Substitutions in a minibinder against a Brucellaceae NimA-like flavoprotein

The target was the nitroimidazole reductase NimA-like FMN-containing flavoprotein (pyridoxamine 5'-phosphate oxidase superfamily) from Brucellaceae.

Target sequence: MKIRDMNEAEISAMLDTVNIGYLACALSNFPYVVPLRFVHNGGYLYALTTVGRKLDIMQINDNVCVSFTEIKAVNDWKSLVVAGKFEGILKSMDGDSLHMFAHRLLSRTPEWWEPAYTRTVLRGKERPLVPVYFRVSILQATGHATVNHE

Starting binder sequence: SELEEALGNYKEDPIKLIVYFINSIKNNEMSDEEKLRVLEALKDIAKIDPELVRDVIPRLKEIAPNDKTIQRIISELEEVLQ

In silico complex, binder last:
Amino acid sequence: MKIRDMNEAEISAMLDTVNIGYLACALSNFPYVVPLRFVHNGGYLYALTTVGRKLDIMQINDNVCVSFTEIKAVNDWKSLVVAGKFEGILKSMDGDSLHMFAHRLLSRTPEWWEPAYTRTVLRGKERPLVPVYFRVSILQATGHATVNHE
Amino acid sequence: SELEEALGNYKEDPIKLIVYFINSIKNNEMSDEEKLRVLEALKDIAKIDPELVRDVIPRLKEIAPNDKTIQRIISELEEVLQ
């Protein structure tokens, strides 16, 4: 099995199909990694998160990394790593706002962001989540893939 | 006030003070006197968790590059971190 660099066309194509990525952020030299759903548009990865640890970290240290993988088999996979900067998106009901753009872009899979999904169980007690839109500006994207003769 | 609450609690929750500070600077919602009060708390934080304050410095440079009070704050924090 050999591993190769993905070219720009392959990286761009993979960016347009990404879904679940592993967001890495760090504070006080301690890394924190969580899975989130991302949608690529215009040099950014858009996401919805909640108020909490990852958001606090990224507001202080906006350096982030997002890892995406497509794994079909041990010898058939693609890996994409995005280095970028966190940008919080200010809430606005103005139809031309970045907030409403992010909302429309991410709402293409409505089950995950609808009000029924804005609740959590903490110590056996339900409470509402407070959603926050953000995006990651892509500074660098690098991809690796297995080499196949087909 | 929100500042008074954050300043009264930073020993237990330094991250909340820092997030408040960053957001207040971004929104131009803080006087020079208030910024200097936060500096004293940041010096205390730097003695306990210097890496946290090392993360704050480049963020301040980015969001307030032309603010002379923030420039002073950065210089004093860099001195404490030596």

All structures and binding outcomes below were computed, and none was measured.

The first mutant was V19A/D55E/E62R. In the starting binder, V19 on helix 2 rested against target D56 and I60. On helix 4, D55 touched target L27 and hydrogen bonded to the backbone of target S28, while E62 sat near the like charge of target D62. The predicted verdict was improved binding, and this mutant became the baseline. A19 kept the valine's contacts and added target Q59, E55 added hydrogen bonds to target S28 and N61, and R62 formed a salt bridge with target D62. Binder N23 also settled against target Q59, although I15, E51 and L52 each lost a contact. Turning a repulsion into an attraction and lengthening the acid both plausibly helped, but no substitution was tested alone.

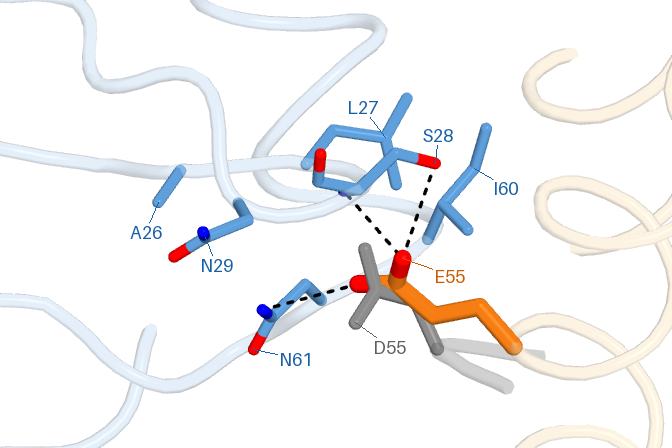
D55E beside target L27, S28 and N61, with the old side chain in gray, the new one in orange and target residues in blue. In every panel, a dashed line is a polar contact in that particular model; the description keeps to bonds found in a majority of the models.

R59G changed a helix 4 arginine that formed a salt bridge with target D62, lay against target I60 and D62, and hydrogen bonded to the backbone of target Q59. Where R59G was made, the binder's predicted affinity fell. Glycine made no lasting contact with the target. Losing the arginine's interactions probably explains the drop, and glycine may also have loosened the helix.

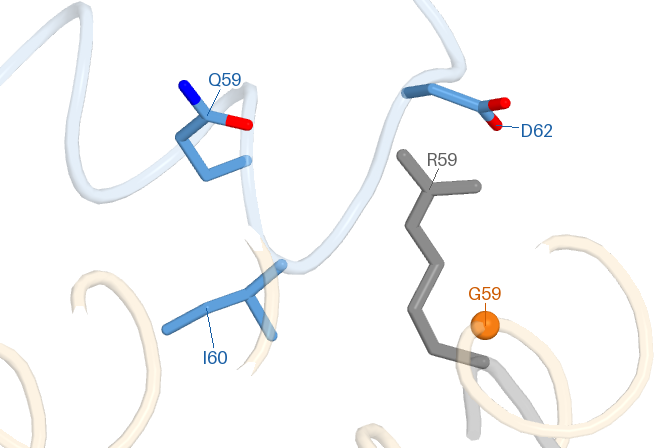
R59G with target Q59, I60 and D62.

E51T/L52Y altered neighbors on helix 4, where E51 grazed target S28 and L52 leaned on target L27. Adding the pair was predicted to make binding far weaker. T51 gained a hydrogen bond to target S28 and Y52 still met target L27, so the contacts do not explain the loss. A bulky ring may have suited that spot less well than leucine.

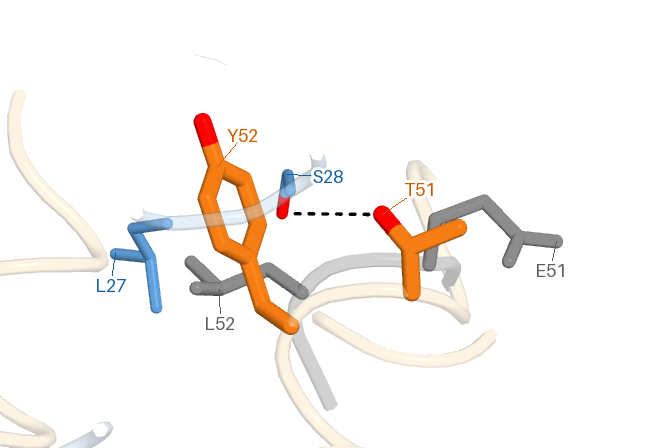
L52Y and E51T with target L27 and S28.

In E51K/E55D/R59F, the old E51 had only brushed target S28, but E55 had engaged target L27, S28 and N61, and R59 had held target Q59, I60 and D62. Once these substitutions were made, the modelled interaction was severely undermined. The binder could not be placed reliably, leaving no new contacts to interpret. Phenylalanine cannot replace arginine's salt bridge and aspartate has less reach than glutamate, so either could have contributed.

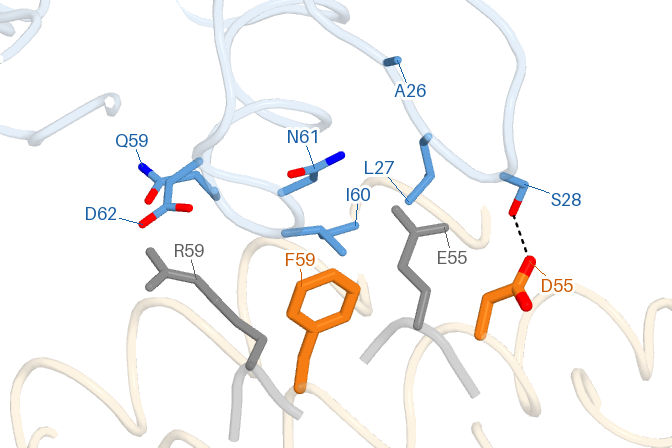
R59F and E55D with target L27, S28 and Q59 through D62.

D13E/I15Y/I22N involved the loop residue D13, which paired with target R53, and two helix 2 isoleucines, I15 against target L27 and R53 and I22 against target I60. In this mutant, computed target binding was greatly diminished. No trustworthy bound arrangement emerged. A polar asparagine beside target I60 or crowding by the tyrosine may have spoiled the hydrophobic fit, though the longer acid cannot be ruled out.

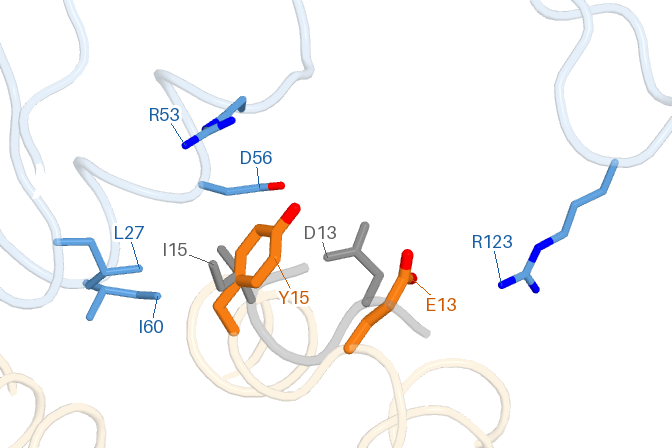
I15Y and D13E with target L27, R53, D56 and I60.

N27S/L52K replaced binder N27, which touched target L90 from helix 2, and binder L52, which touched target L27. Swapping these in was predicted to leave a much weaker binder. S27 hardly reached target L90, and K52 gave up target L27 for a glancing contact with S28. The likely cost was lost packing at both sites, with a charged side chain making a poor partner for the target's leucine.

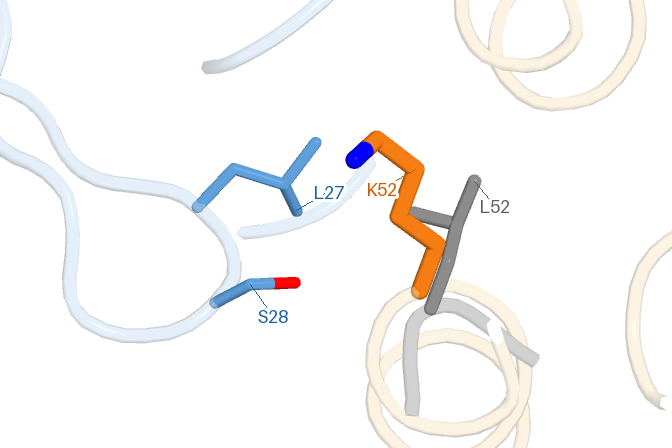
L52K with target L27 and S28.

R59W returned to the arginine that spanned target Q59, I60 and D62. The computed verdict was sharply reduced binding, and the binder had no dependable position on the target. Tryptophan offers plenty of surface but no positive charge. Taken with R59G, this suggested that the arginine's polar interactions mattered and that a rigid, bulky replacement brought a further penalty.

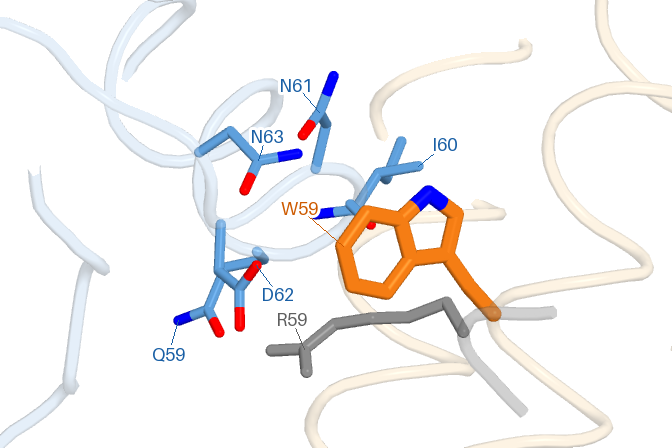
R59W with target Q59 through N63.

K26D/E55I replaced helix 2 residue K26, which hydrogen bonded to target Q59, and E55, which touched target L27 and hydrogen bonded to S28 and N61. Where both were made, predicted affinity dropped steeply. D26 had no stable contact, while I55 lay against target L27 and I60 and binder I15 also reached target I60. The added hydrophobic contact apparently could not make up for the missing hydrogen bonds.

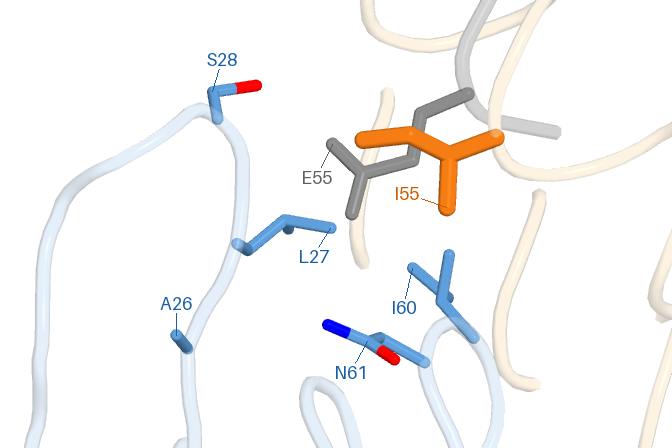
E55I with target L27, S28, I60 and N61.

D13I changed only the loop aspartate that formed a salt bridge with target R53. Adding it was expected to make binding much weaker. I13 found no consistent partner, and new interactions elsewhere, from binder K16 to target D56 and from binder K26 to the backbone of target G88, did not compensate. The lost charge pair is one likely reason. An aspartate just ahead of a helix can also stabilize its first turn, which isoleucine cannot do in the same way.

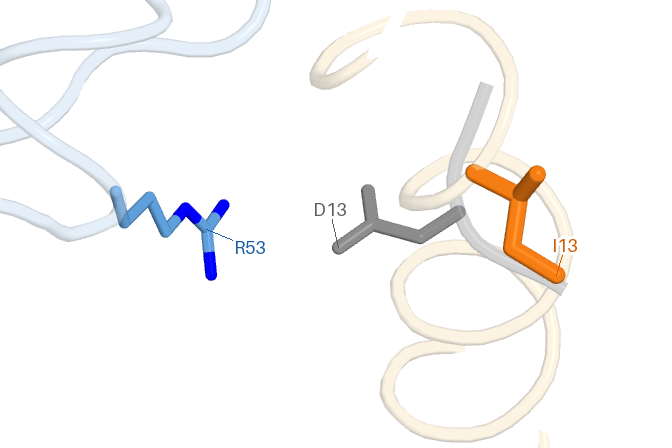
D13I with target R53.

E51Q removed the charge from a binder residue that only skimmed target S28. Once it was made, the predicted interaction stayed about as in the baseline, and the substitution was not kept. Q51 sat more closely against target S28, while binder E55 lost a hydrogen bond to that serine. These small changes may have cancelled, or position 51 may contribute little.

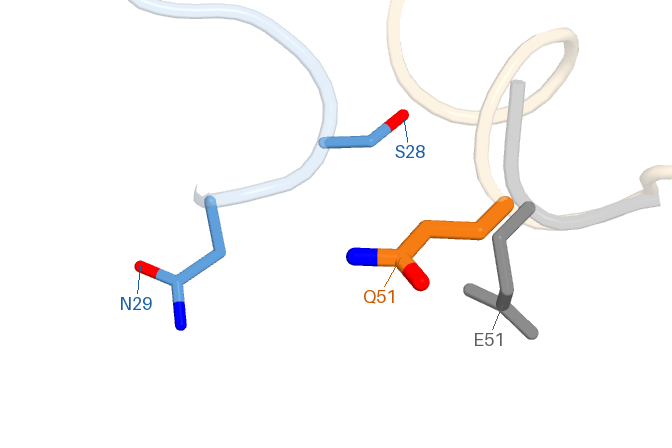
E51Q with target S28 and N29.

I15T/N23D/E55N changed the isoleucine against target L27 and R53, the asparagine that hydrogen bonded to target Q59, and the glutamate that met target L27, S28 and N61. This mutant's modelled binding was heavily diminished, and its placement was too uncertain to read contacts from. Less hydrophobic surface at 15, a new charge at 23 and shorter reach at 55 were all possible causes.

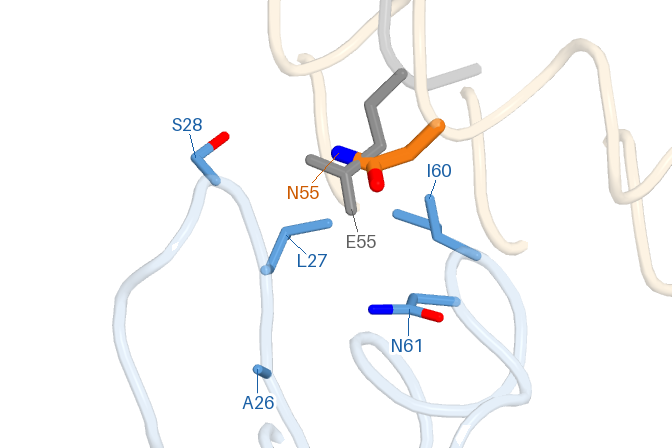
E55N with target L27, S28, I60 and N61.

N23K replaced that same helix 2 asparagine, which both touched and hydrogen bonded to target Q59. Swapping in lysine was predicted to give a stronger binder, and N23K joined the baseline. K23 still lay against target Q59 but lacked the hydrogen bond, so the contacts offer no clear reason for the gain. Lysine favors helices more than asparagine does, and its charge may have suited a surface carrying target D56.

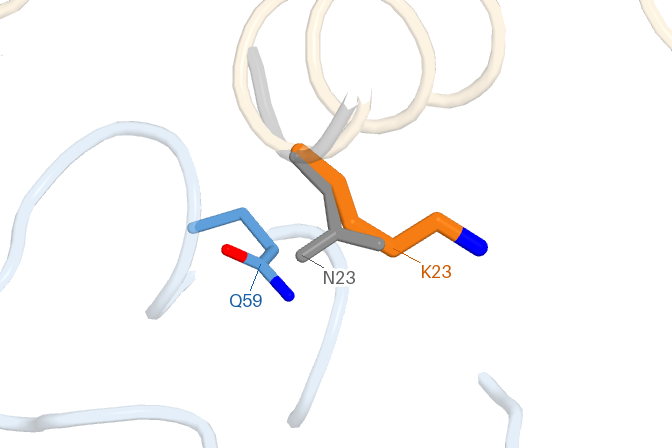
N23K with target Q59.

I15Y/R59Q altered binder I15, next to target L27 and R53, and binder R59, next to target Q59, I60 and D62. The predicted verdict was greatly reduced binding. Y15 kept the isoleucine's partners, whereas the new glutamine touched only target I60, with neither the salt bridge nor the backbone hydrogen bond. That loss fitted the earlier results at position 59, although the tyrosine may have shared the blame.

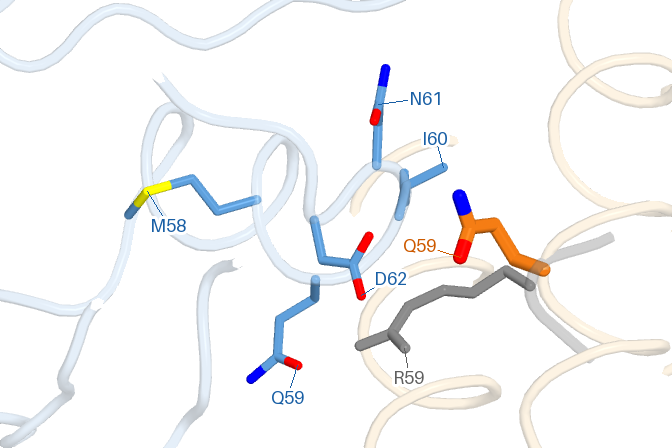
Binder R59Q with target Q59, I60 and D62.

E55G/R62A trimmed two helix 4 side chains. In the current baseline, E55 touched target L27 and hydrogen bonded to S28, while R62 paired with target D62 and sat near the like charge of target K85. Where these substitutions were made, computed affinity fell a long way. Neither new residue held on to the target, and binder A19 lost touch with target Q59. Any relief of repulsion from K85 was presumably outweighed by the lost polar contacts and by a glycine within the helix.

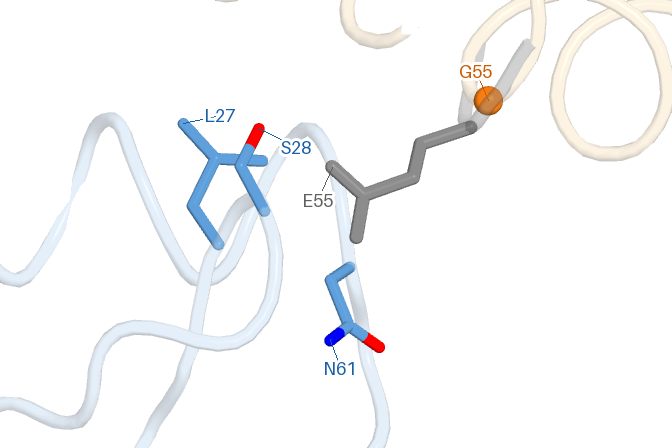
E55G with target L27, S28 and N61.

K16I/A19I/K23R ran along helix 2, where K16 brushed target D56, A19 nestled among target D56, Q59 and I60, and K23 lay on target Q59. Adding all three was predicted to make binding far weaker. No reliable complex was obtained. A branched isoleucine may have been too large for the alanine's space, but its effect could not be separated from those of the other two.

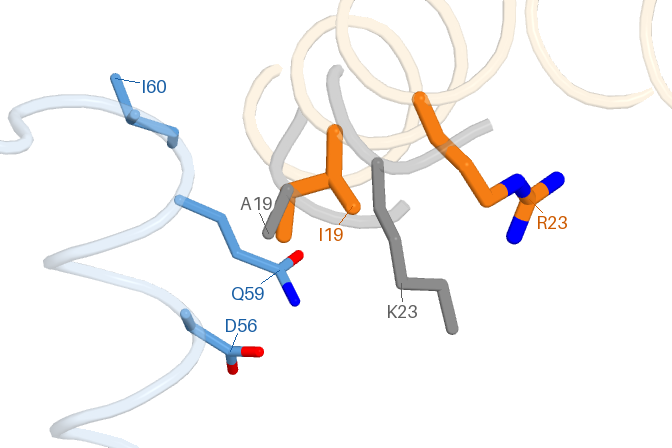
A19I and K23R with target D56, Q59 and I60.

D13Y/K23Y put tyrosines in place of the aspartate paired with target R53 and the lysine resting on target Q59. Once they were in, the modelled interaction was undermined. Y23 still touched target Q59, but Y13 made no persistent contact. As with D13I, removing the aspartate was a likely cause, and losing the charge at 23 may have added to it.

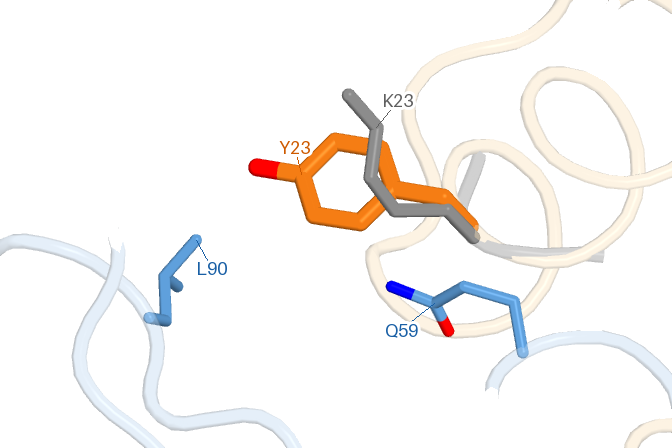
K23Y with target Q59 and L90.

A19V/E55D/R62E restored three starting residues while keeping K23. Beforehand, A19 touched target D56, Q59 and I60, E55 engaged target L27 and S28, and R62 paired with target D62. Swapping the originals back was predicted to leave a much weaker binder. V19 missed target Q59, D55 kept target L27 but hydrogen bonded only to the backbone of S28, and E62 again faced the negative charge of target D62. Binder E51 regained its packing with target S28. The result supported the first mutant's substitutions as a group, without showing which mattered most.

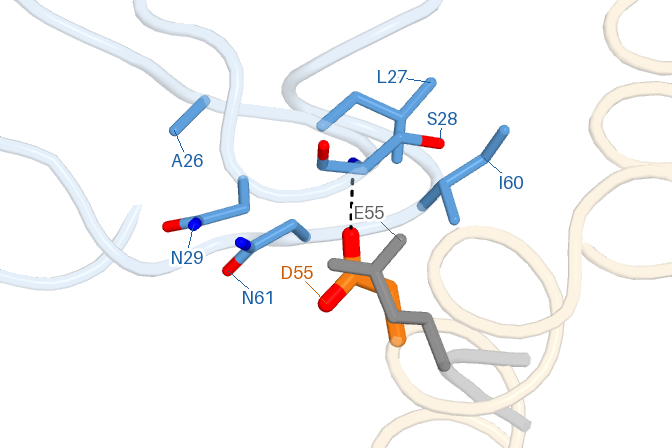
E55D with target L27, S28 and N61.

K16H/E29F changed two residues with only marginal contacts, K16 near target D56 and the loop residue E29 near target L90. In this mutant, predicted binding was enhanced, and both substitutions were kept. H16 pressed against target D56 and hydrogen bonded to it, while F29 and binder N27 both gained packing with target L90. A compact hydrogen bond donor plausibly suited the aspartate, and an aromatic ring suited the leucine better than an acid, but the credit cannot be divided between them.

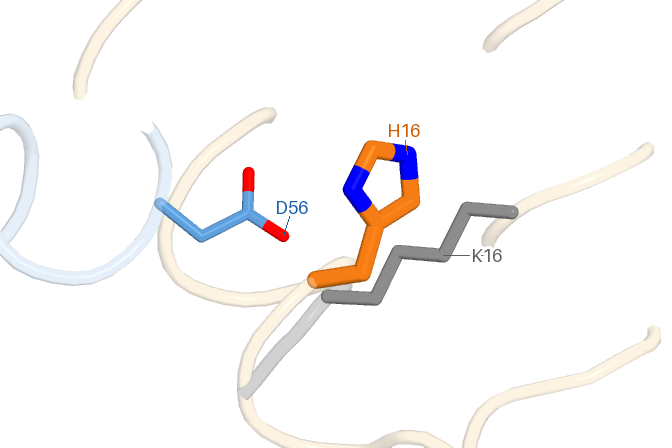
K16H with target D56.

The best design overall carried K16H/V19A/N23K/E29F/D55E/E62R and was predicted to bind far better than the starting binder.

Final binder sequence: SELEEALGNYKEDPIHLIAYFIKSIKNNFMSDEEKLRVLEALKDIAKIDPELVREVIPRLKRIAPNDKTIQRIISELEEVLQ

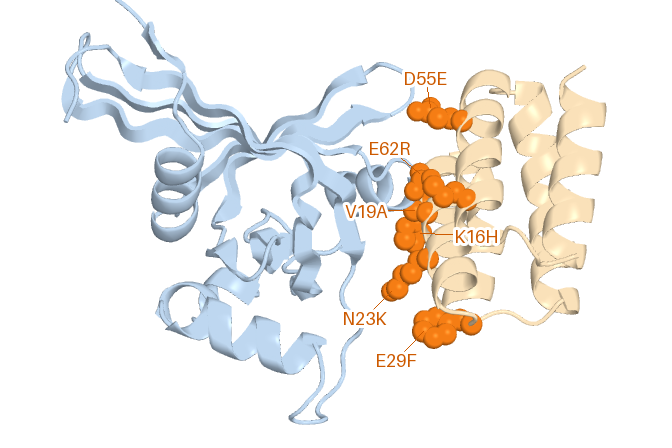
The final complex, with the target in pale blue, the binder in pale orange and side chains that differ from the start as orange spheres.

For this target, the predictions favored a binder that covered target L27 and I60 with aliphatic side chains, here I15, I18, I22 and L52, with a small alanine at 19. Around that patch they favored histidine at 16 for target D56, lysine at 23 along target Q59, and phenylalanine at 29 joining N27 on target L90. On helix 4, they favored glutamate at 55 to hydrogen bond with target S28, and arginines at 59 and 62 to pair with target D62.

Single substitutions gave the clearest support to binder R59, K23 and D13, while the other preferences rested on combined changes or modelled contacts. In the final model D13 sat near the like charge of target D56 and no longer paired with R53, so its value may be partly structural. Binder position 51 tolerated glutamine. The predictions went against replacing R59 or D13, and against combinations that shortened E55 or made it hydrophobic, removed the positive charge at 62, enlarged A19, or put polar or bulky aromatic residues in the aliphatic patch.